The target was ADP-ribosyl cyclase/cyclic ADP-ribose hydrolase from Linum tenue.

Target sequence: MLSIVVLSGGYASSEYCLDELVKIMNCRKENGHRVFPVYYKVSPDDDVADPASSGVYKADLDRHKRRHSYDRVATWIHALRSISHISGWVVTDHT

Starting antibody Fv, with each chain numbered sequentially: VH: EVQLLESGGGLVQPGGSLRLSCAASGFSLSNRRITWVRQAPGKGLEWVSSIRGSRGRKYYADSVKGRFTISRDNSKNTLYLQMNSLRAEDTAVYYCAKLPVYDFDGYYRPLWGRGTLVTVSS VL: DIQMTQSPSSLSASVGDRVTITCRASQSVVDELNWYQQKPGKAPKLLIYAANKRASGVPSRFSGSGSGTDFTLTISSLQPEDFATYYCQQYLSTPLTFGQGTKLEIK

Predicted structure:
């Protein structure tokens, strides 16, 4: 089984997308579920790997910290970091 | 052989400056999170500064912000820590490290240098 | 900032004892927690990453457990070479933070 995950600049604005990512990454960890990321105009190492500290997702996560429990936001940060280490397609402005 | 090697430590007066170097071999620094961690004599470990990603984003502990500058020279595969306005509380062994930041399948390799001693004393 | 508090700050134990060291985070770090061992004059050595995974070459007597805010390092049968200081460290977010350390003395 394979999940294709398209990480765009707006991905972290949606609690629904972040919750789905958590489910996908838990399935990968527990059941060996295959995951194929597409990094669409985001950098896995600059934007996705440390999303609460810098990059395109920081503003969204800061907003989520005001609306949601810290535990829930921490789970989302962990899921984003986890997927950033999986090789996939990187789509840039120069592609 | 994969390693990190610090240099540039020594004795310096309060208010002085010192530049530490961290030479990497066996891997490229250009996309990695590389971190300076220090340990004062008889004390615990304290994160000082990190650089990460291809853009070289830089992070500093509050205790050193404005005084220390981290930088990376990709052509020499070397990380630097420029330390200005040094204080007695900056006395420590300074380690350069590639710290584990993610769990995944496969082999996971943290890496620490040997450390270099910085002493700030009148 | 996420503060890491270790307990105890020091302890003495005999060879063969089961030893437990705890680490509490001020906020959830999920499982993004490392345990390090440091001997005098040496750089820290990674023992456990992701809260419960042993690093390569680490003896099986070392184990980690916990998630969220409460974490434990266990040495199931203490050996003479386990005299060291142990640190936890979170890596969920910057600033990266360490516990204050636990000094283990073997009697």
């Amino acid at each position: 089984m394979l999940s294709i995950v398209v990480l765009s600049g707006g991905y972290a604005s949606s609690e629904y997308c972040l919750d789905e990512l958590v489910k996908i990454m838990n399935c990968r960890k527990e059941n060996g579920h295959r995951v194929f990321p597409v990094y669409y105009k985001v950098s896995p190492d600059d934007d996705v790997a440390d999303p609460a500290s810098s990059g395109v997702y920081k503003a969204d996560l800061d907003r989520h910290k005001r609306r949601h429990s810290y535990d829930r936001v921490a789970t989302w940060i962990h899921a984003l970091r986890s997927i950033s280490h999986i090789s996939g397609w990187v789509v840039t402005d120069h592609t | 052989e994969v390693q990190l090697l610090e240099s540039g430590g020594g004795l310096v007066q309060p208010g002085g400056s010192l530049r530490l170097s961290c030479a990497a071999s066996g891997f490229s620094l250009s996309n990695r999170r590389i971190t300076w961690v220090r340990q004062a004599p008889g004390k615990g470990l304290e994160w000082v500064s990190s650089i990460r990603g291809s853009r070289g984003r830089k992070y500093y502990a509050d205790s050193v912000k404005g005084r220390f500058t981290i930088s990376r020279d990709n052509s020499k595969n070397t990380l630097y820590l420029q330390m200005n306005s040094l204080r007695a509380e900056d006395t420590a062994v300074y380690y350069c490290a590639k710290l584990p930041v993610y769990d995944f399948d496969g082999y996971y390799r943290p890496l620490w240098g040997r450390g270099t001693l910085v002493t700030v004393s009148s | 900032d996420i503060q890491m508090t270790q307990s105890p700050s020091s302890l003495s134990a005999s060879v063969g004892d089961r030893v437990t060291i705890t680490c509490r985070a001020s906020q959830s770090v999920v499982d993004e927690l490392n345990w390090y061992q440091q001997k005098p004059g040496k750089a820290p050595k990674l023992l456990i990453y992701a809260a419960n995974k042993r690093a390569s070459g680490v003896p099986s007597r070392f184990s980690g457990s916990g998630s969220g805010t409460d974490f434990t390092l266990t040495i199931s049968s203490l050996q003479p070479e386990d005299f060291a200081t142990y640190y936890c460290q979170q890596y969920l977010s910057t600033p990266l933070t360490f516990g204050q350390g636990t000094k283990l003395e073997i009697k």

All structures and binding effects described here were computed, and none was measured.

Upon light-chain S28Y, the complex was predicted to form more readily. In CDR-L1, the serine had hydrogen-bonded to target D71. The tyrosine gave up that bond but lay against both D71 and A74, and covering more of this target helix may have repaid the loss. This mutant became the parent sequence, the best design so far and the base for further mutations.

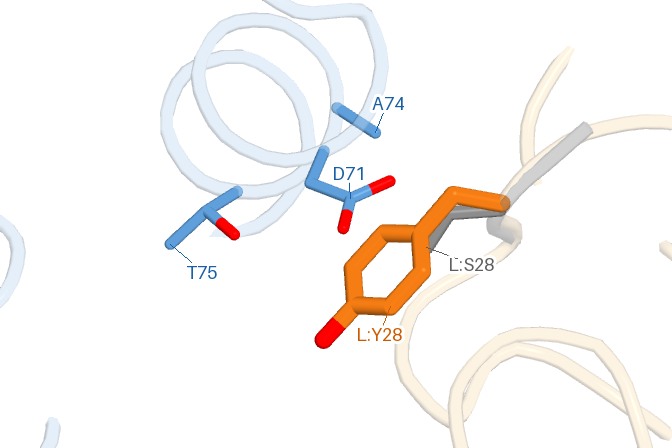
Light-chain S28Y beside target D71, A74 and T75, with the old side chain gray, the new one orange and target residues blue. Dashes in these pictures mark polar contacts in a single prediction; some don't hold up in repeat predictions, and the text doesn't count them.

Heavy-chain N31D with F104L had a roughly neutral effect on predicted binding, so the parent stayed. Heavy-chain residue 31 drew back from target D45, and in CDR-H3 the leucine reached only target S82, where the phenylalanine had also covered M25, R28 and K29. A new salt bridge from heavy-chain R57 to target D47 and a hydrogen bond from light-chain Q27 to target Y70 may have compensated.

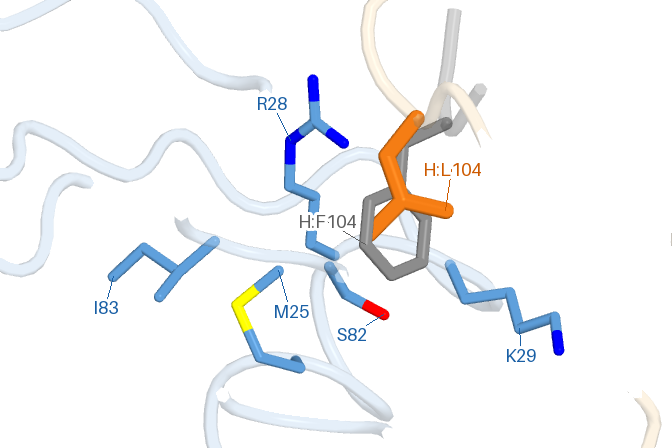
Heavy-chain F104L with target M25, R28, K29 and S82.

Under light-chain Y28D, the predicted affinity fell steeply. The tyrosine had rested on target D71 and A74, whereas the mutant could not be placed reliably. Removing the ring and setting a carboxylate beside target D71 plausibly exchanged packing for repulsion.

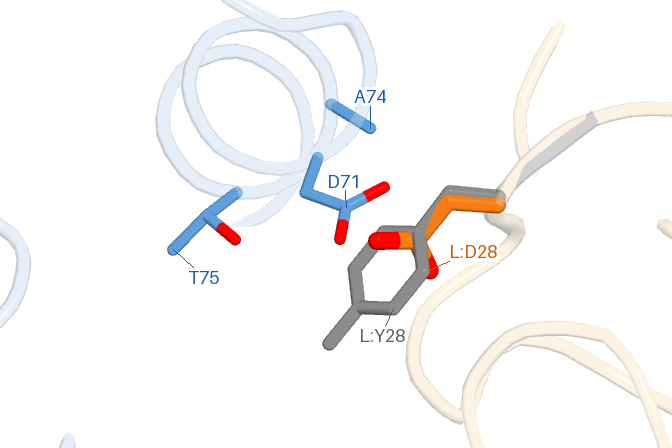
Light-chain Y28D, overlaid on the parent's pose, near target D71, A74 and T75.

Relative to the parent sequence, heavy-chain N31G with light-chain L92E was expected to bind far worse. No dependable binding mode emerged. The asparagine had touched target D45, while the CDR-L3 leucine had sat on target A74 and I77, its backbone bonded to target R81. Burying a charge on that nonpolar patch would be costly, although the two mutations were not separated.

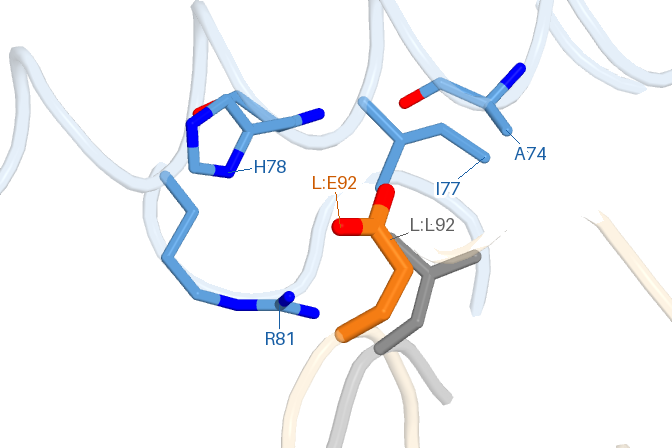
Light-chain L92E, overlaid on the parent's pose, with target A74, I77, H78 and R81.

With heavy-chain R52Y, S54Y and V101Q, the modelled complex formed less readily. In CDR-H2, S54 had hydrogen-bonded to target D45 and D46, which the bulkier tyrosine only grazed. Heavy-chain Y52 traded the arginine's contact with target D50 for one with A49 and a bond to the D45 backbone, while heavy-chain residue 101 remained peripheral. Losing the serine's bonds was a plausible cause, but not an isolated one.

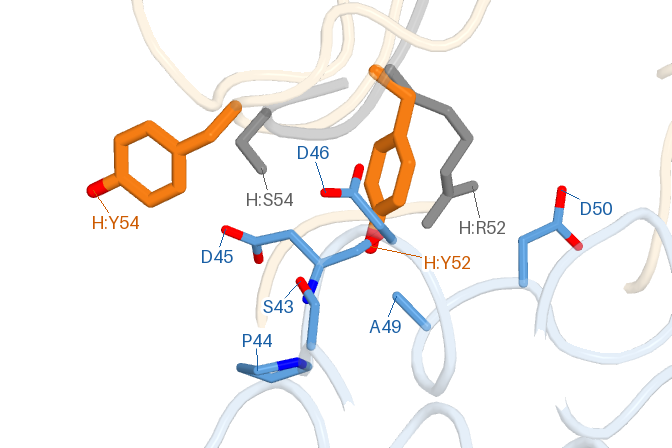
Heavy-chain R52Y and S54Y with target D45, D46, A49 and D50.

The computed effect of light-chain E32H was strongly unfavorable for binding. This CDR-L1 glutamate had lain against target H78 and R81, hydrogen-bonding to the first and forming a salt bridge with the second. The mutant had no trustworthy placement, probably because a largely neutral histidine could not replace the charge pair.

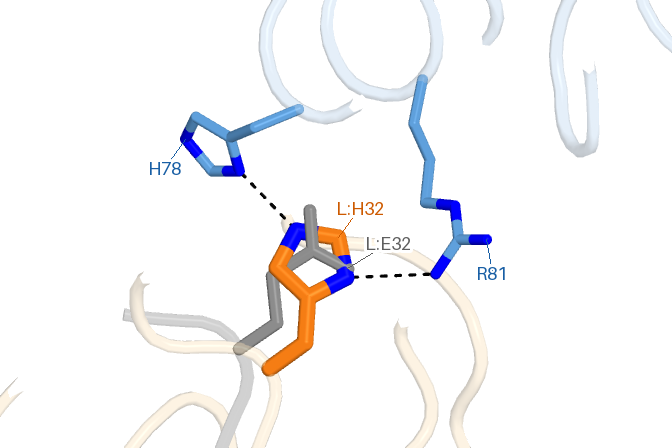
Light-chain E32H with target H78 and R81.

Under heavy-chain F104L alone, the predicted affinity hardly moved, and the parent was retained. The leucine held no lasting contact in place of the ring's packing on target M25, R28, K29 and S82. That packing looked substantial but apparently contributed little.

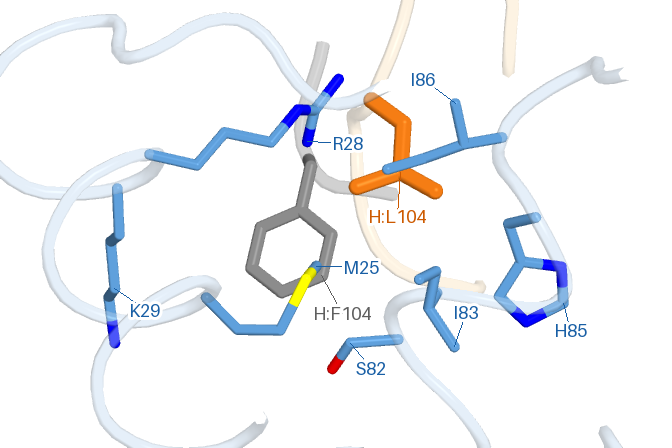
Heavy-chain F104L with target M25, R28, K29, S82, H85 and I86.

Compared with the parent sequence, light-chain V30F, E32D and L92I together were expected to bind about equally well, and were not kept. The phenylalanine covered target A74 and H78 as the valine had. The shorter aspartate still bonded to target H78 but lost the R81 salt bridge, and the isoleucine left target A74 and I77 to lean on R81. The antibody also shifted, losing contacts with target S53, S54 and D71 while CDR-H3 gained others with target R28, F36 and H85, which perhaps evened the balance.

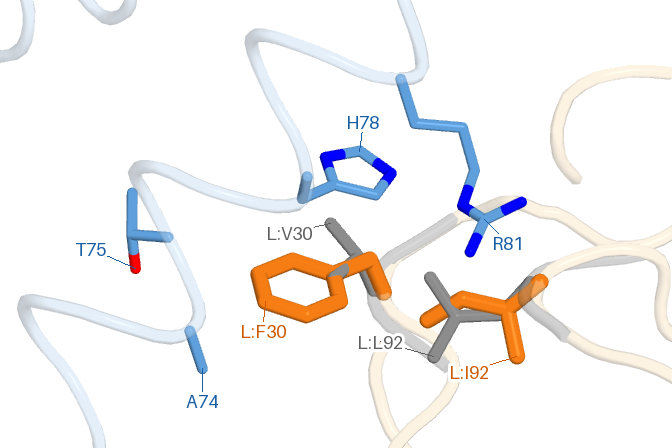
Light-chain L92I and V30F with target A74, H78 and R81, the parent overlaid on the mutant's pose.

Upon heavy-chain F104S and light-chain L92F, the complex was predicted to form much more readily, and this mutant became the parent sequence. The serine made no persistent contact, and heavy-chain Y59 came off target S53. Light-chain F92 kept the leucine's contacts with target A74 and I77 and its backbone bond to R81. A broader, stiffer ring may have fitted that patch better, but the contacts did not explain so large a gain, and neither mutation was tested alone.

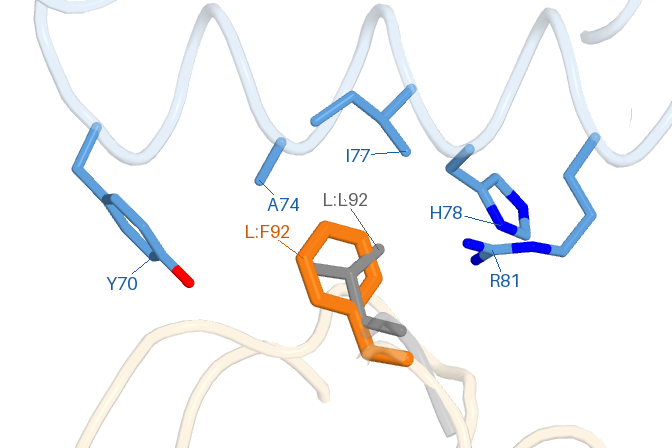
Light-chain L92F with target Y70, A74, I77, H78 and R81.

Heavy-chain Y59R and Y102R with light-chain Y91A were unfavorable for predicted binding. Heavy-chain residue 59 lost its hydrogen bond to target D50. Heavy-chain R102, replacing a ring that had rested on target H85, made a backbone bond there and reached target H78, but brought its positive charge close to target K29. Light-chain residue 91 only brushed target R81 in either form. The repulsion and lost bond may have outweighed new bonds from heavy-chain R57 to target D46 and D47.

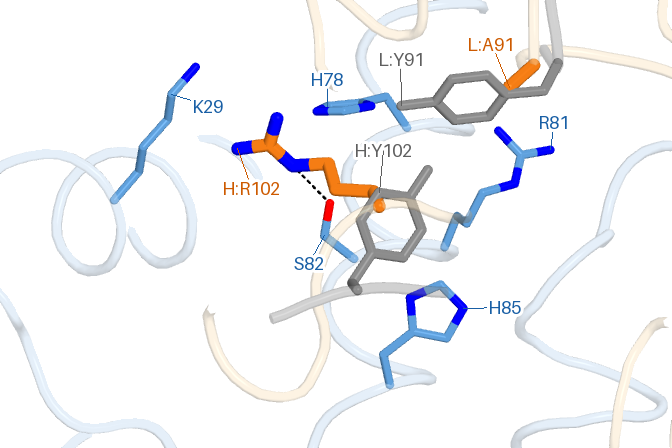
Heavy-chain Y102R and light-chain Y91A with target K29, H78, R81 and H85.

Under heavy-chain Y59V with light-chain Y28R and E32R, the modelled affinity dropped sharply. The antibody bound in a different orientation, with light-chain R32 on target Y70 and the glutamate's grip on target H78 and R81 gone. The other two positions lost their hold on target D50 and on Y70, D71 and A74, respectively. An arginine facing target R81 could have forced the move, though all three mutations may have contributed.

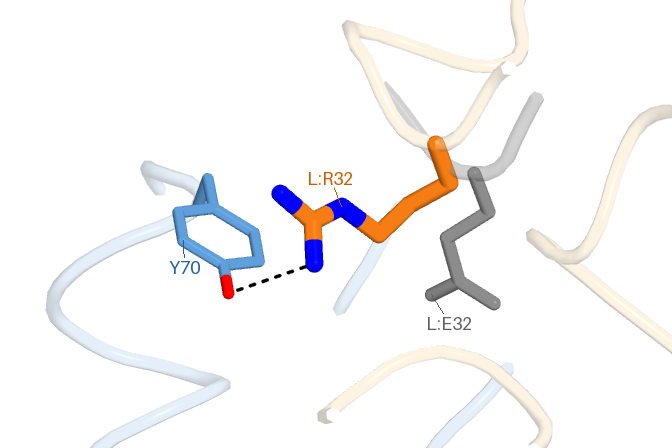
Light-chain E32R with target Y70, the parent overlaid on the mutant's pose.

Relative to the parent sequence, heavy-chain N31G with S104N was predicted to bind much the same, and was not carried forward. The glycine nearly lost contact with target D45, while the new asparagine, unlike the serine, met target H85 and bonded to its backbone. Tolerance of the glycine here suggested that light-chain L92E had done the damage in their earlier pairing.

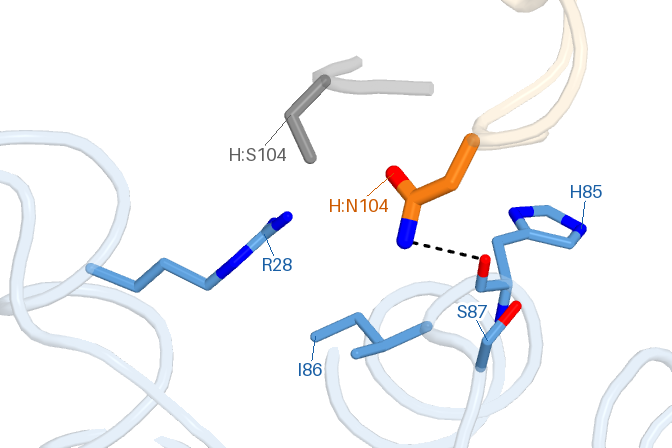
Heavy-chain S104N with target R28, H85, I86 and S87, the parent overlaid on the mutant's pose.

With heavy-chain G53W and light-chain D31E, the computed complex formed about as readily, leaving the parent unchanged. The tryptophan settled on target D45, which the glycine had scarcely reached, and the glutamate kept the salt bridge to target K29 while adding a bond to H78. Heavy-chain R52 and D105 gained salt bridges to target D45 and R28, but heavy-chain N31 and R52 lost packing. The added polar contacts brought no evident net benefit.

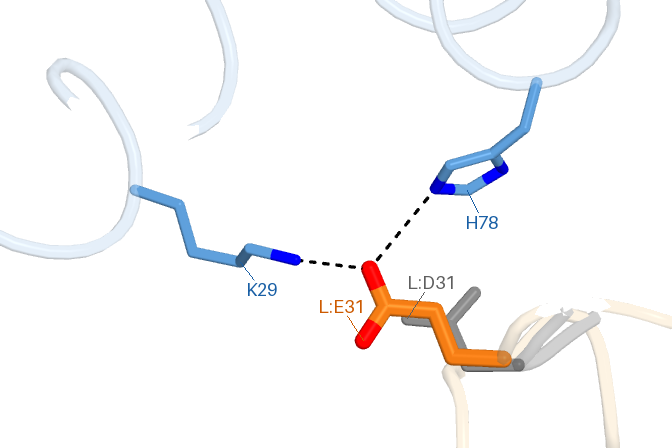
Light-chain D31E with target K29 and H78.

For light-chain E32K, the predicted effect on binding was severely unfavorable, and no reliable pose was found. Lysine reversed the charge that had paired with target R81 beside H78. Together with the histidine, arginine and aspartate mutants, this argued that the position needed an acid.

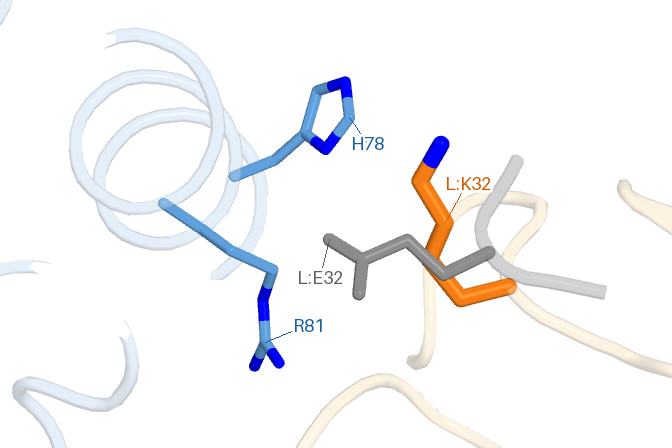
Light-chain E32K with target H78 and R81.

Under light-chain Q27N and V30N, the expected affinity moved far downward, and the binding geometry became uncertain. The glutamine had packed against and hydrogen-bonded to target Y70, and the valine had covered target A74 and H78. Either shortening the first or making the second polar could have loosened CDR-L1 from the helix.

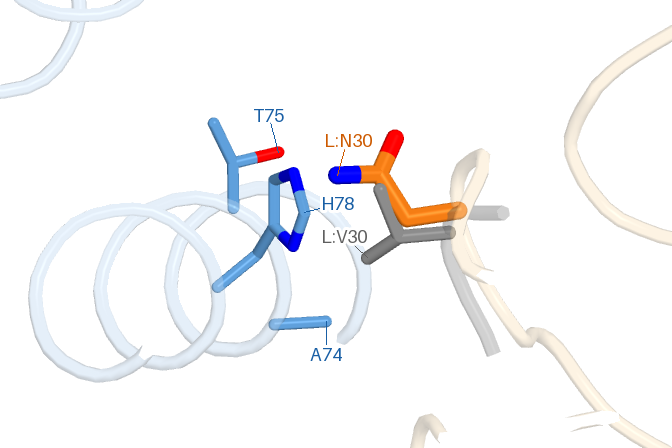
Light-chain V30N with target A74, T75 and H78.

Against the parent sequence, light-chain F92W was predicted to bind worse. The indole kept the phenylalanine's contacts and spread onto target H78 and R81, while light-chain A50 and K53 gained bonds to target K29. However, light-chain E32 no longer packed against target R81, and heavy-chain N31 and R55 lost, respectively, contact with target D45 and a backbone bond to D46. The larger ring seemed to gain surface at the expense of the surrounding fit.

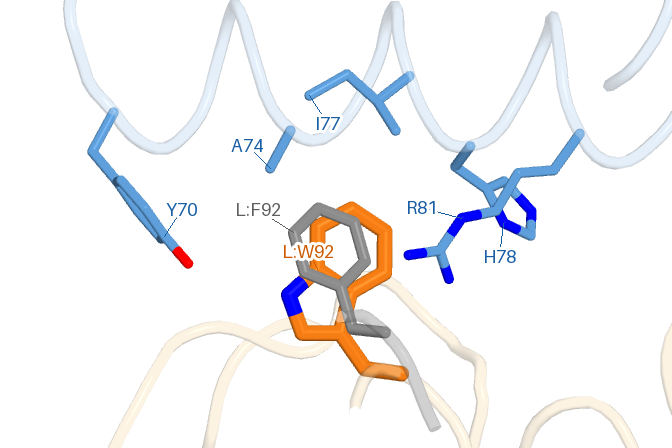
Light-chain F92W with target A74, I77, H78 and R81.

Upon heavy-chain G56Y and light-chain T94L, the modelled complex formed about as readily as before, so neither was adopted. The glycine had only skimmed target D46, the threonine had made no stable contact, and neither replacement engaged the target. Heavy-chain Y59 lost its bond to target D50 at little apparent cost, which suggested that bond was dispensable.

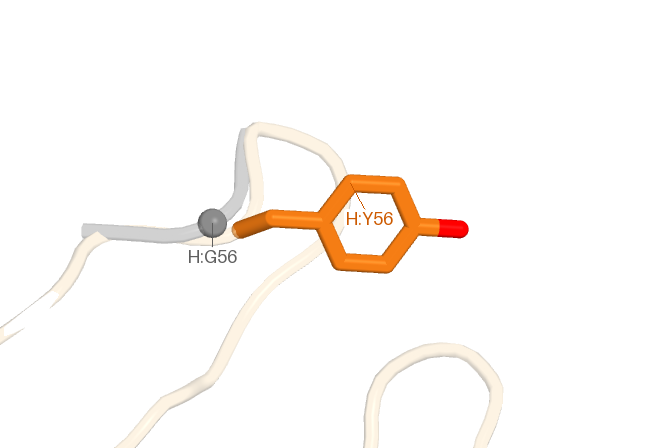
Heavy-chain G56Y, with no target residue near enough to be drawn.

Heavy-chain Y102D and S104N with light-chain Y28S had a favorable effect on predicted binding, and all were kept. The aspartate largely withdrew from target H85, and the asparagine found target I86 where the serine had been free. The restored light-chain S28 gave up target D71 and A74 but stayed against Y70, adding a backbone hydrogen bond to it. An acid in CDR-H3 may have suited the basic surroundings of target K29, but no single mutation could be credited, particularly as tyrosine had been preferred at light-chain 28 in the starting background.

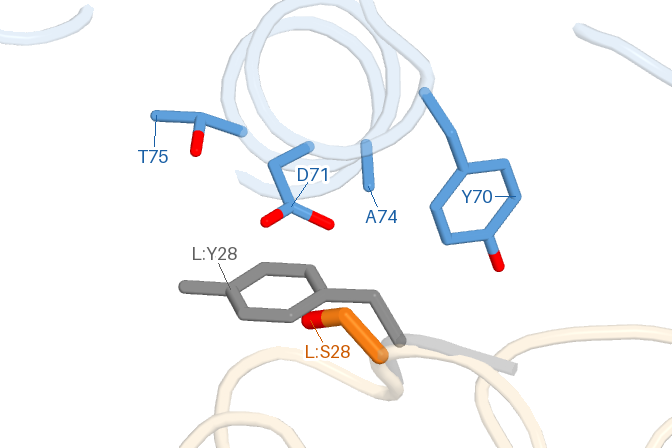
Light-chain Y28S with target Y70, D71, A74 and T75.

That mutant was the best design overall, with a confidently modelled interface and far better predicted binding than the start. Its net mutations were heavy-chain Y102D and F104N and light-chain L92F.

Final sequence: VH: EVQLLESGGGLVQPGGSLRLSCAASGFSLSNRRITWVRQAPGKGLEWVSSIRGSRGRKYYADSVKGRFTISRDNSKNTLYLQMNSLRAEDTAVYYCAKLPVDDNDGYYRPLWGRGTLVTVSS VL: DIQMTQSPSSLSASVGDRVTITCRASQSVVDELNWYQQKPGKAPKLLIYAANKRASGVPSRFSGSGSGTDFTLTISSLQPEDFATYYCQQYFSTPLTFGQGTKLEIK

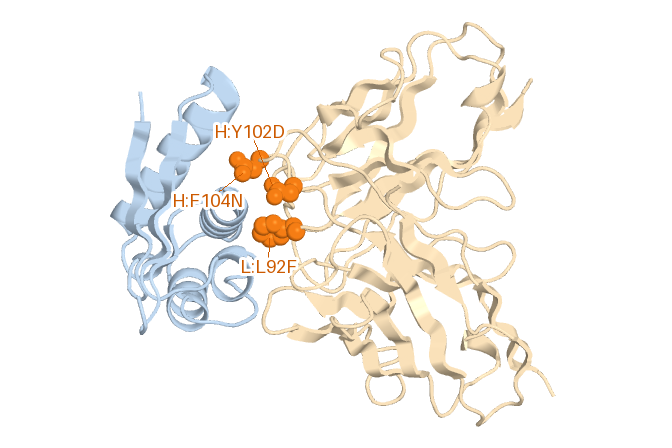
The whole final complex, with the target pale blue, the antibody pale orange and side chains that differ from the start as orange spheres.

Taken together, the predictions favored a light chain fitted closely to the target helix from Y70 to R81. They called for an acid at light-chain 32 facing target H78 and R81, and a hydrophobic side chain at light-chain 92 over target A74 and I77, with phenylalanine in the best designs. Less directly, they supported a nonpolar residue at light-chain 30, glutamine at light-chain 27 against target Y70, and an acid at light-chain 31 for target K29. In the heavy chain, the favored designs kept the small S54 bonded to target D45 and D46 and the basic R55 paired with target D46 and D47, and needed no aromatic rings at heavy-chain 102 or 104.

The predictions disfavored histidine or a positive charge at light-chain 32, aspartate at light-chain 28 and tryptophan at light-chain 92. On the weaker evidence of combined mutations, they also argued against glutamate at light-chain 92, tyrosines at heavy-chain 52 and 54, and arginine at heavy-chain 102.